# Editing a nanobody against a Spirosoma response regulator

The target was a response regulator from Spirosoma, or possibly one domain of it.

Target sequence: MIDTPTPWIALLDDDEDDFMFWQYGFDNWAKTISLKWFVSAESFLGEAAKAANRPTAIVLDGVVPTDDQEAWLTTFLGHVCCQNIPVFMLSGQFNQEQQQRFLALGASGYLVKPTSFQELQDIILKVVDKQGPPVASL

Starting nanobody, numbered sequentially rather than by an antibody scheme: EVQLVESGGGLVQAGESLRLSCAASGSLSNVYVMGWYRQPPGKQREGVAAIFFGDIAAYAESVKGRFAISKANAKNTVYLQMNSLRPEDTAVYYCKVTIDGVKYWGQGTQVTVSS

Computed backbone of the complex, before any changes:
Amino acid sequence: MIDTPTPWIALLDDDEDDFMFWQYGFDNWAKTISLKWFVSAESFLGEAAKAANRPTAIVLDGVVPTDDQEAWLTTFLGHVCCQNIPVFMLSGQFNQEQQQRFLALGASGYLVKPTSFQELQDIILKVVDKQGPPVASL
Amino acid sequence: EVQLVESGGGLVQAGESLRLSCAASGSLSNVYVMGWYRQPPGKQREGVAAIFFGDIAAYAESVKGRFAISKANAKNTVYLQMNSLRPEDTAVYYCKVTIDGVKYWGQGTQVTVSS
């Protein structure tokens, strides 16, 4: 039997309330995947450099001290830690031009911050299933 | 503007219980989260328990099964029932509410758990 490191997903968000809500979702629908929370891109890169395994996905919202989502997306996609790792962009409100820019830069998805239990579930299942389950009716 | 007043802190022995209250003044509409944070001595403030969107209770792993958060809508009050207290639960406990992206904090209430 080969022990493998626990898969993990990085949440880059400067708001601990968002982490608590996402952790609630992981406890309910993604129990075998660790959620790791980072308030800065630098702390994430430090953890990624020493972790036994790469993150299976990155969820990028706001970080300190510099909150430039497009620059960080480009940085992560080119960084040795994170090449070929899906990056999901998180936004407070849907914005079609922003979505198009992020996807054109190479983001794997564009997510709107959840405002309900159901929306949280939908987002977590999408992020943990990088190949996507069959599409459910809207 | 929202003002928050905590009460119910004190000194207790390990294994005992306390109940914290947080009363909010003002109108509470569009609440994203209302709950409790704590700052242990010499450590950073950390989340303990929160109610999201007025309905969903979430807990830090260290307090699951021991603490319970609830609210009384008619009184604009949130409660934290803390059972099976341990010395590591010693902290200043703060009430927090987030409304329309604005965070409001209480002044804190001290909880001290002796062995």
């Amino acid at each position: 039997m080969i022990d493998t490191p626990t898969p993990w997903i990085a949440l880059l968000d400067d708001d601990e309330d968002d982490f608590m809500f996402w952790q609630y979702g992981f406890d309910n629908w993604a129990k075998t995947i660790s959620l790791k929370w980072f308030v800065s891109a630098e702390s994430f890169l430090g953890e990624a450099a020493k972790a036994a395994n790469r993150p299976t996905a990155i969820v990028l919202d706001g970080v300190v001290p510099t909150d430039d989502q497009e620059a960080w997306l480009t940085t992560f996609l080119g960084h040795v830690c994170c090449q070929n790792i899906p990056v999901f962009m998180l936004s407070g409100q849907f914005n079609q031009e922003q979505q198009q820019r992020f996807l054109a830069l190479g983001a794997s998805g564009y997510l709107v911050k959840p405002t309900s239990f159901q929306e949280l579930q939908d987002i977590i299942l999408k992020v943990v299933d990088k190949q996507g389950p069959p599409v459910a009716s809207l | 503007e929202v003002q928050l007043v905590e009460s119910g802190g004190g000194l207790v022995q390990a294994g005992e219980s306390l109940r914290l209250s947080c009363a909010a003044s003002g109108s509470l509409s569009n609440v994203y989260v209302m709950g409790w944070y704590r700052q242990p001595p010499g450590k950073q403030r950390e989340g303990v328990a929160a109610i999201f969107f007025g309905d969903i209770a979430a807990y830090a792993e260290s307090v699951k099964g021991r603490f319970a958060i609830s609210k009384a809508n008619a009184k604009n009050t949130v409660y934290l029932q803390m059972n099976s207290l341990r010395p590591e639960d010693t902290a200043v406990y703060y009430c927090k509410v987030t409304i329309d992206g604005v965070k409001y904090w209480g002044q804190g209430t001290q909880v001290t758990v002796s062995s």

All structures here were computer models, and all binding outcomes were predicted from them rather than measured.

## Step 1: V33A, A57P and G101E

The first step made one edit in each of the nanobody's binding loops: V33A in CDR1, A57P in CDR2 and G101E in CDR3. V33 had rested against the target's D17, A57 had grazed the target's Y24, and G101 had no consistent partner.

Adding these edits was predicted to make binding tighter, and the result became the baseline. A33 still met D17, P57 still only grazed Y24, and E101 found no lasting contact. The contacts did not explain the gain, and no single edit could be credited.

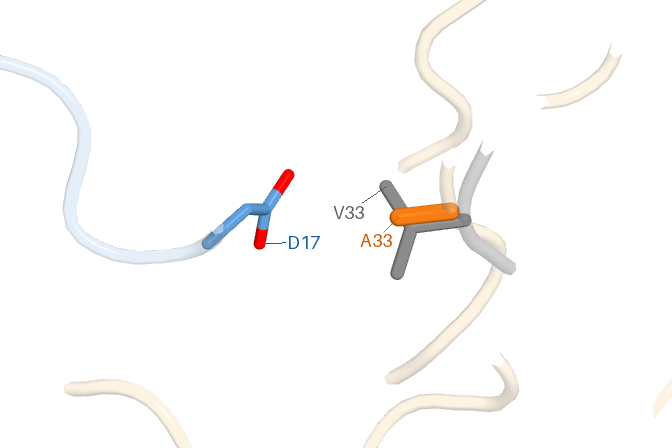
V33A beside the target's D17, with the old side chain in gray, the new one in orange and the target in blue. In every panel, a dashed line is a polar contact in that particular model; the text follows the consensus of the predictions, so the two can differ.

## Step 2: F52H and P57F

In CDR2, F52 lay against D17, M20 and F21 on a target helix, while P57 skimmed the target's Y24. The binder was altered by F52H and P57F.

Its modelled grip loosened greatly, so the baseline stayed. H52 kept M20 and F21 and hydrogen-bonded to the backbone of D17, while F57 hardly reached Y24. The new bond may not have repaid the cost of burying a polar ring, though the edit at 57 could also have been responsible.

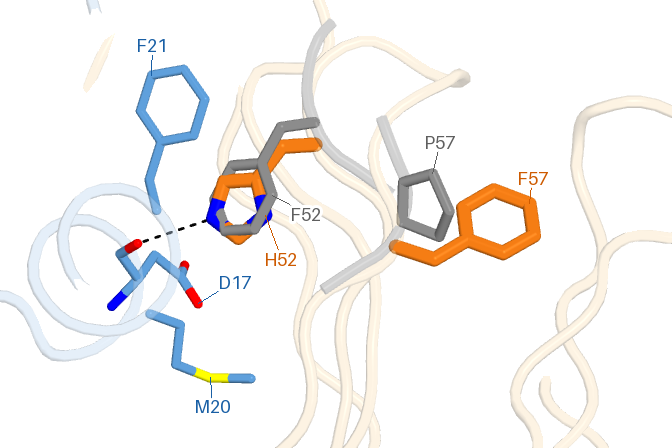
F52H and P57F with the target's D17, M20 and F21.

## Step 3: Y32W and I56L

Y32W replaced a CDR1 tyrosine that hydrogen-bonded to the target's D18. I56L reshaped a CDR2 side chain that sat against the target's Y24 and F117.

The sequence containing both bound far more loosely in the prediction and was set aside. W32 touched the target's D17 and D18 without the hydrogen bond, and the binder's A33 lost contact with D17. L56 kept both aromatic partners and added the target's F21. Losing the tyrosine hydroxyl was a plausible cause, but leucine's different branching could not be ruled out.

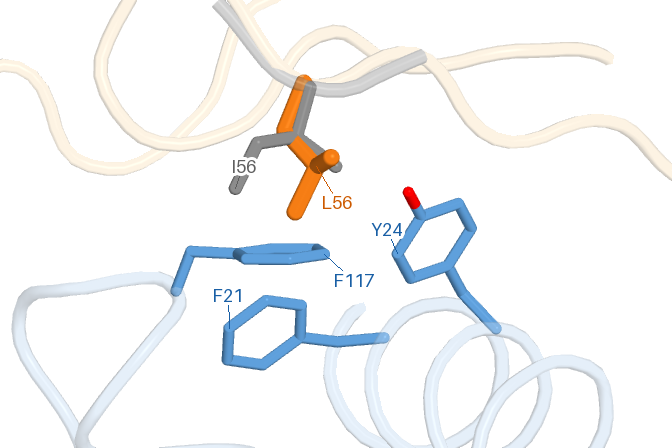
I56L with the target's F21, Y24 and F117.

## Step 4: F52Y and F53S

F52Y added a hydroxyl to the ring lying on the target's D17, M20 and F21. F53S removed the neighboring CDR2 ring, which touched the target's F21 and T115.

The change seemed to do little to predicted binding, and neither edit was kept. Y52 hydrogen-bonded to the backbone of D17 but left M20, and the binder's A33 slipped off D17. S53 merely brushed the target's T115, S116 and F117. A new polar contact may have offset the lost packing.

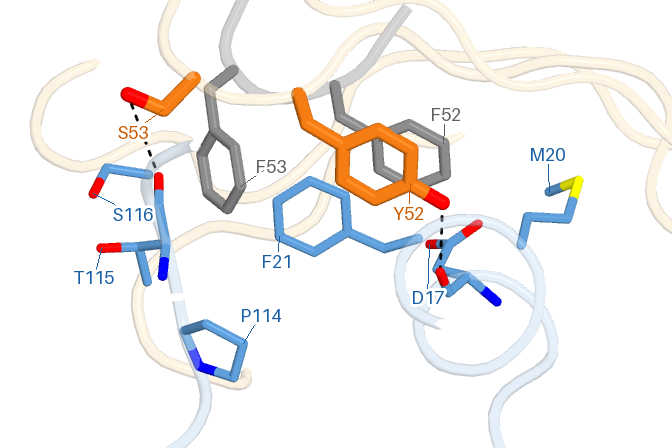
F52Y and F53S with target residues including D17, M20, F21 and T115.

## Step 5: A33S and I56V

A33S put a hydroxyl on the CDR1 residue touching the target's D17. I56V trimmed one carbon from the side chain against the target's Y24 and F117.

With this pair added, binding was expected to be tighter, and both edits entered the baseline. S33 now hydrogen-bonded to D17, while V56 kept both aromatic contacts. A hydroxyl generally suits an aspartate better than a methyl group does, which could explain the gain, although the two edits were not tested separately.

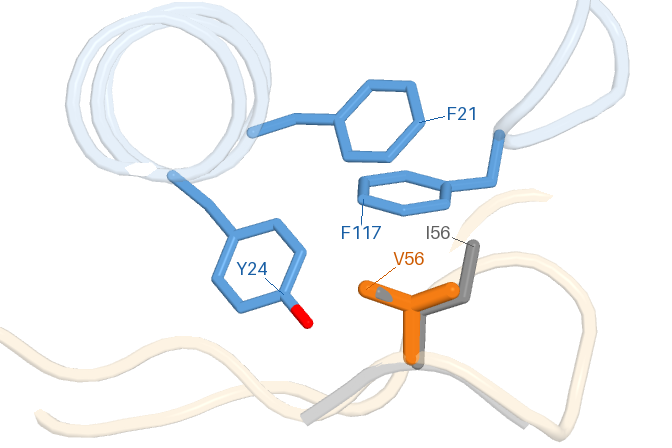
I56V beside the target's F21, Y24 and F117.

## Step 6: S33V, F52L and A58T

The binder's S33 bonded to the target's D17, and its F52 covered the target's D17, M20 and F21. In CDR2, A58 sat against the target's M20 and Y24. This step altered them by S33V, F52L and A58T.

The computed grip became much looser, and the edits were dropped. V33 touched D17 and F21 but offered no side-chain hydrogen bond. L52 shifted to the target's F21, Y24 and F117, and T58 lost M20. The binder's Y32 and Y37 also lost their bonds to the target's D18 and D17 backbone, respectively. Together, the edits probably unsettled the polar network around these acids.

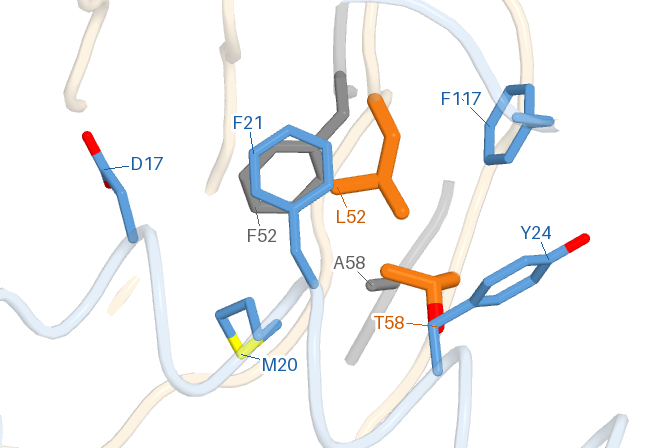
F52L and A58T with the target's D17, M20, F21, Y24 and F117.

## Step 7: F52S

F52S alone swapped the large ring on the target's D17, M20 and F21 for a small polar side chain.

The sequence containing F52S was predicted to bind more tightly and became the baseline. S52 touched F21 and the target's loop residue T115, hydrogen-bonding to the latter's backbone. The binder's Y32 gained contacts with the target's F21, K113 and T115, though the binder's Y37 and F53 gave up some packing. Serine probably made room for Y32 to settle in while tying CDR2 to the target loop.

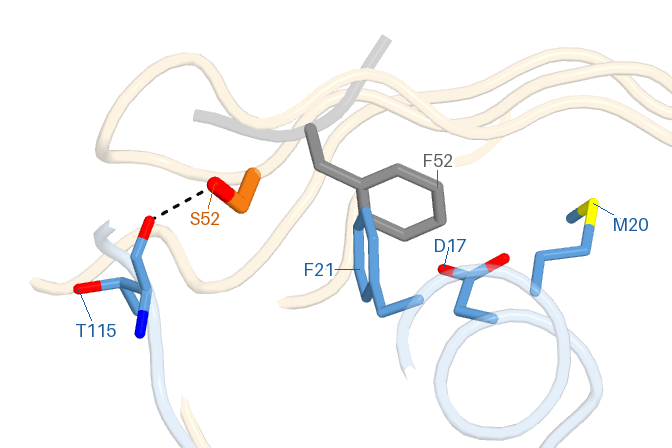
F52S with the target's D17, M20, F21 and T115.

## Step 8: Y32M and S52I

Y32M replaced the tyrosine that bonded to the target's D18 and lay against its F21, K113 and T115. S52I replaced the serine that touched F21 and bonded to the T115 backbone.

This change seemed to hurt predicted binding badly, and the baseline stood. The variant could not be placed reliably on the target, so its contacts were unknown. Both edits removed a hydrogen-bonding hydroxyl, which offered one possible explanation.

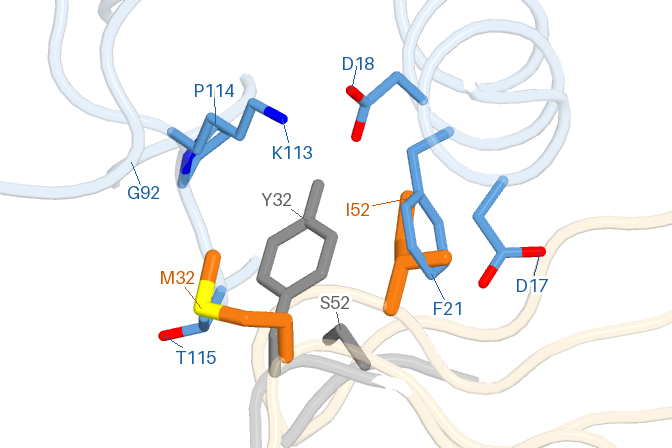
Y32M and S52I laid onto the baseline's pose, with target residues including D18, F21, K113 and T115.

## Step 9: K96R

K96R exchanged one positive side chain for another in CDR3, where the lysine formed salt bridges with the target's D15 and D17.

Adding it was predicted to leave binding about the same, and lysine was retained. R96 bridged the same aspartates, suggesting that charge mattered more here than exact shape.

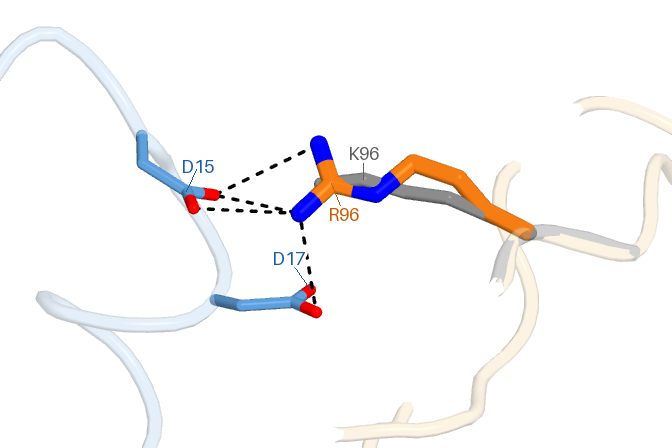
K96R with the target's D15 and D17.

## Step 10: P57R

By now, the binder's P57 rested on the target's Y24 and F117. It was altered by P57R.

The modelled grip stayed much as it was, and so proline remained. R57 made only glancing contact with Y24. Elsewhere, the binder's A50 reached the target's D17, and the binder's E101 bonded to the backbone of the target's G92 while approaching its like-charged D61. These gains and losses may have cancelled.

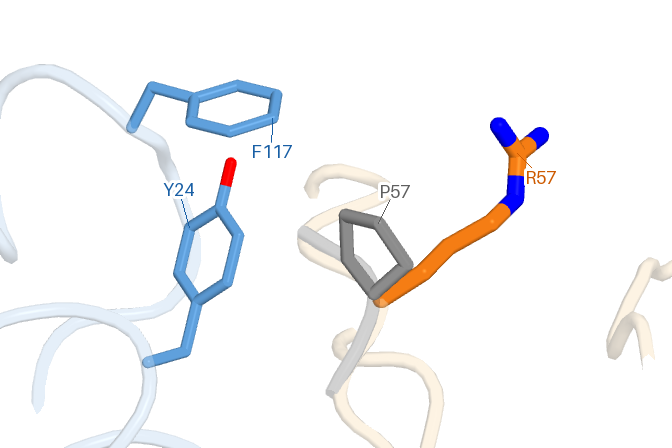
P57R with the target's Y24 and F117.

## Step 11: S52V, V56T and P57L

S52V, V56T and P57L all fell in CDR2. S52 had engaged the target's F21 and T115, V56 the target's Y24, S116 and F117, and P57 the same Y24 and F117.

The sequence containing them was computed to bind far more loosely and was discarded. No trustworthy arrangement of the complex emerged. Valine could not supply serine's side-chain hydrogen bond, and threonine would bring a polar group up to aromatic rings, but any of the edits might have contributed.

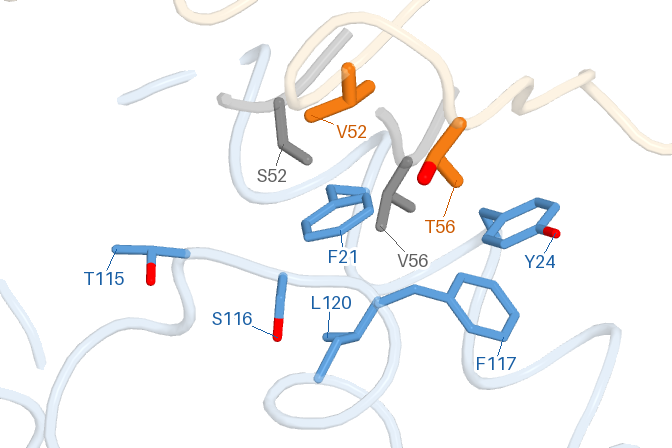
V56T and S52V with target residues including F21, Y24, T115 and F117.

## Step 12: K103F

K103F put an aromatic ring in place of a CDR3 lysine that leaned on the target's D15.

The change seemed to make little difference to predicted binding and was not carried forward. F103 also leaned on D15, while the binder's A50 gained the target's D17 and the binder's P57 lost the target's Y24. K103 had formed a salt bridge in the starting design but not in this baseline, which may be why its charge was dispensable.

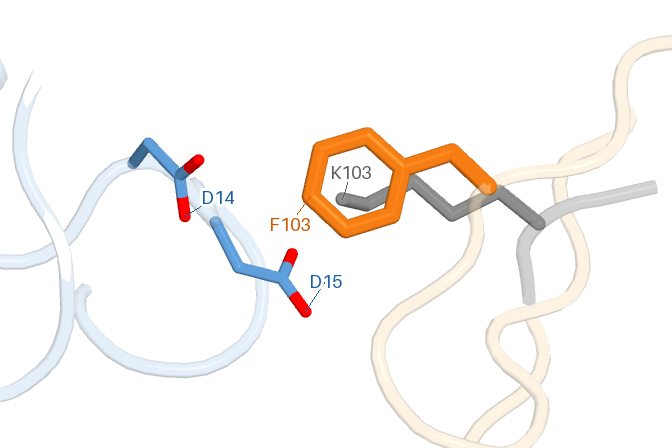
K103F with the target's D14 and D15.

## Step 13: A50S, F53V and K96P

A50S and F53V changed CDR2 residues touching the target's F21 and T115, respectively. K96P replaced the lysine paired with the target's D15 and D17.

Adding the three was expected to weaken binding, so the baseline held. S50 kept F21 and hydrogen-bonded to D17, and V53 kept T115, but P96 had no stable contact. The lost salt bridges were a likely cost, even though the binder's K103 picked up one with D17. Proline might also have strained the backbone, and the other edits could have played a part.

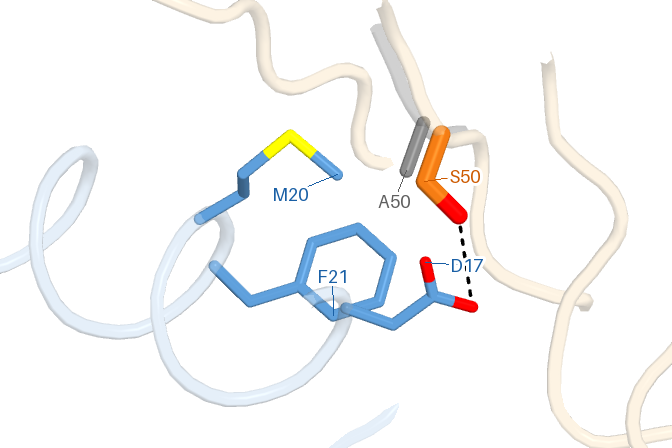
A50S with the target's D17, M20 and F21.

## Step 14: A58M

The binder's small A58 was tucked against the target's M20 and F21. It was lengthened by A58M.

The predicted grip loosened sharply, and alanine stayed. M58 met the target's F21 and Y24 but not M20. Farther off, the binder's Y32 traded its bond to the target's D18 for one to the target's P114 backbone, and the binder's S33 lost F21. Methionine was probably too bulky for this spot and shifted the binder across the surface.

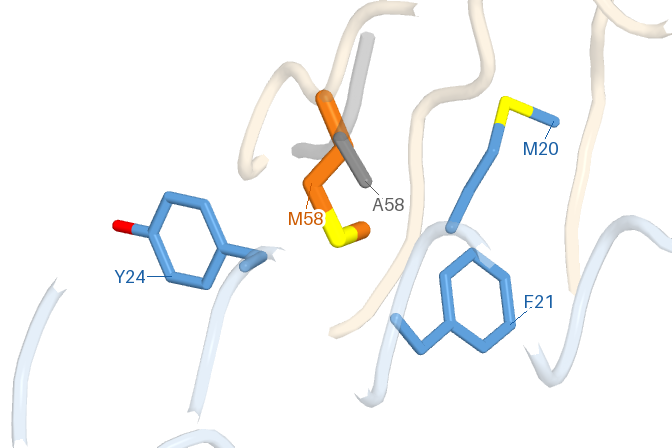
A58M with the target's M20, F21 and Y24.

## Step 15: S52K and F53Y

S52K placed a long, charged side chain where serine touched the target's F21 and bonded to its T115 backbone. F53Y added a hydroxyl to the ring resting on T115.

The change seemed to hurt predicted binding, and it was not kept. K52 formed a salt bridge with the target's D18, and Y53 spread over the target's F21 and P114 through F117. However, the bond from position 52 to T115 disappeared, and the binder's Y32 lost the target's D18, F21 and K113. Lysine may have displaced the tyrosine, costing more than the new contacts returned.

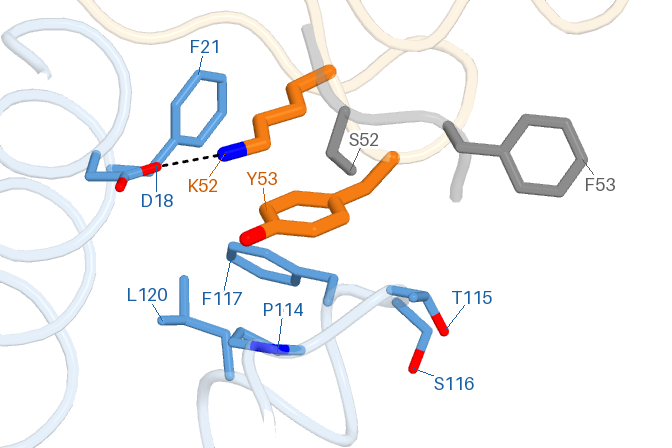
S52K and F53Y with target residues including D18, F21, P114, T115 and F117.

## The resulting design: V33S, F52S, I56V, A57P and G101E

The best design was the baseline set in step 7, which also carried the edits from steps 1 and 5. Its predicted binding was far better than the starting nanobody's, and its interface was modelled with confidence.

Final sequence: EVQLVESGGGLVQAGESLRLSCAASGSLSNVYSMGWYRQPPGKQREGVAAISFGDVPAYAESVKGRFAISKANAKNTVYLQMNSLRPEDTAVYYCKVTIDEVKYWGQGTQVTVSS

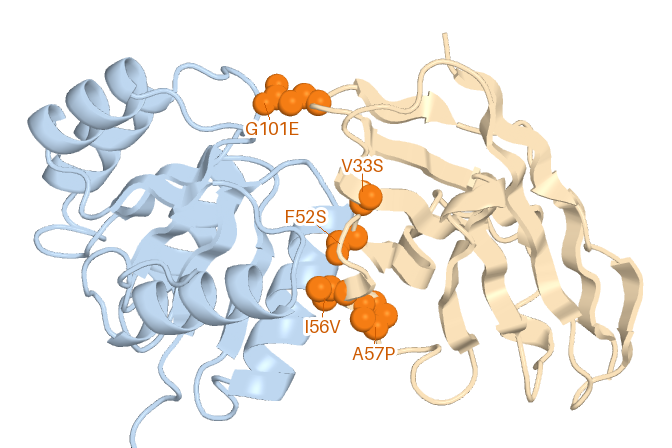
The whole final complex, with the target in pale blue, the binder in pale orange and side chains that differ from the start as orange spheres.

## What this target wants from a binder

Along the target's acidic stretch from D15 to D18, the predictions favored hydrogen-bond donors and a positive charge. On the binder, that meant tyrosine at 32 for D18, serine at 33 for D17, and lysine or arginine at 96 for D15 and D17. The unedited framework contributed too: its Y37 and G47 bonded to the target's D17 and E16, and its K64 paired with the target's more distant D27.

Around the target's M20, F21, Y24 and F117, the models favored compact CDR2 side chains. The clearest evidence, from single edits, supported serine over phenylalanine at binder position 52 and alanine over methionine at 58. Valine suited 56, although it was never tested alone. The binder's S52 and G54 backbone held the target's T115, with the binder's F53 packed alongside. Binder positions 57 and 103 were more forgiving, accepting arginine and phenylalanine, respectively.

The predictions argued against bulk at binder position 58. Less certainly, because those edits came in groups, they also argued against removing the hydroxyls at 32, 33 and 52 or the charge at 96. Every modelled variant that gave up the bond between the binder's Y32 and the target's D18 fared worse, whatever contacts it gained.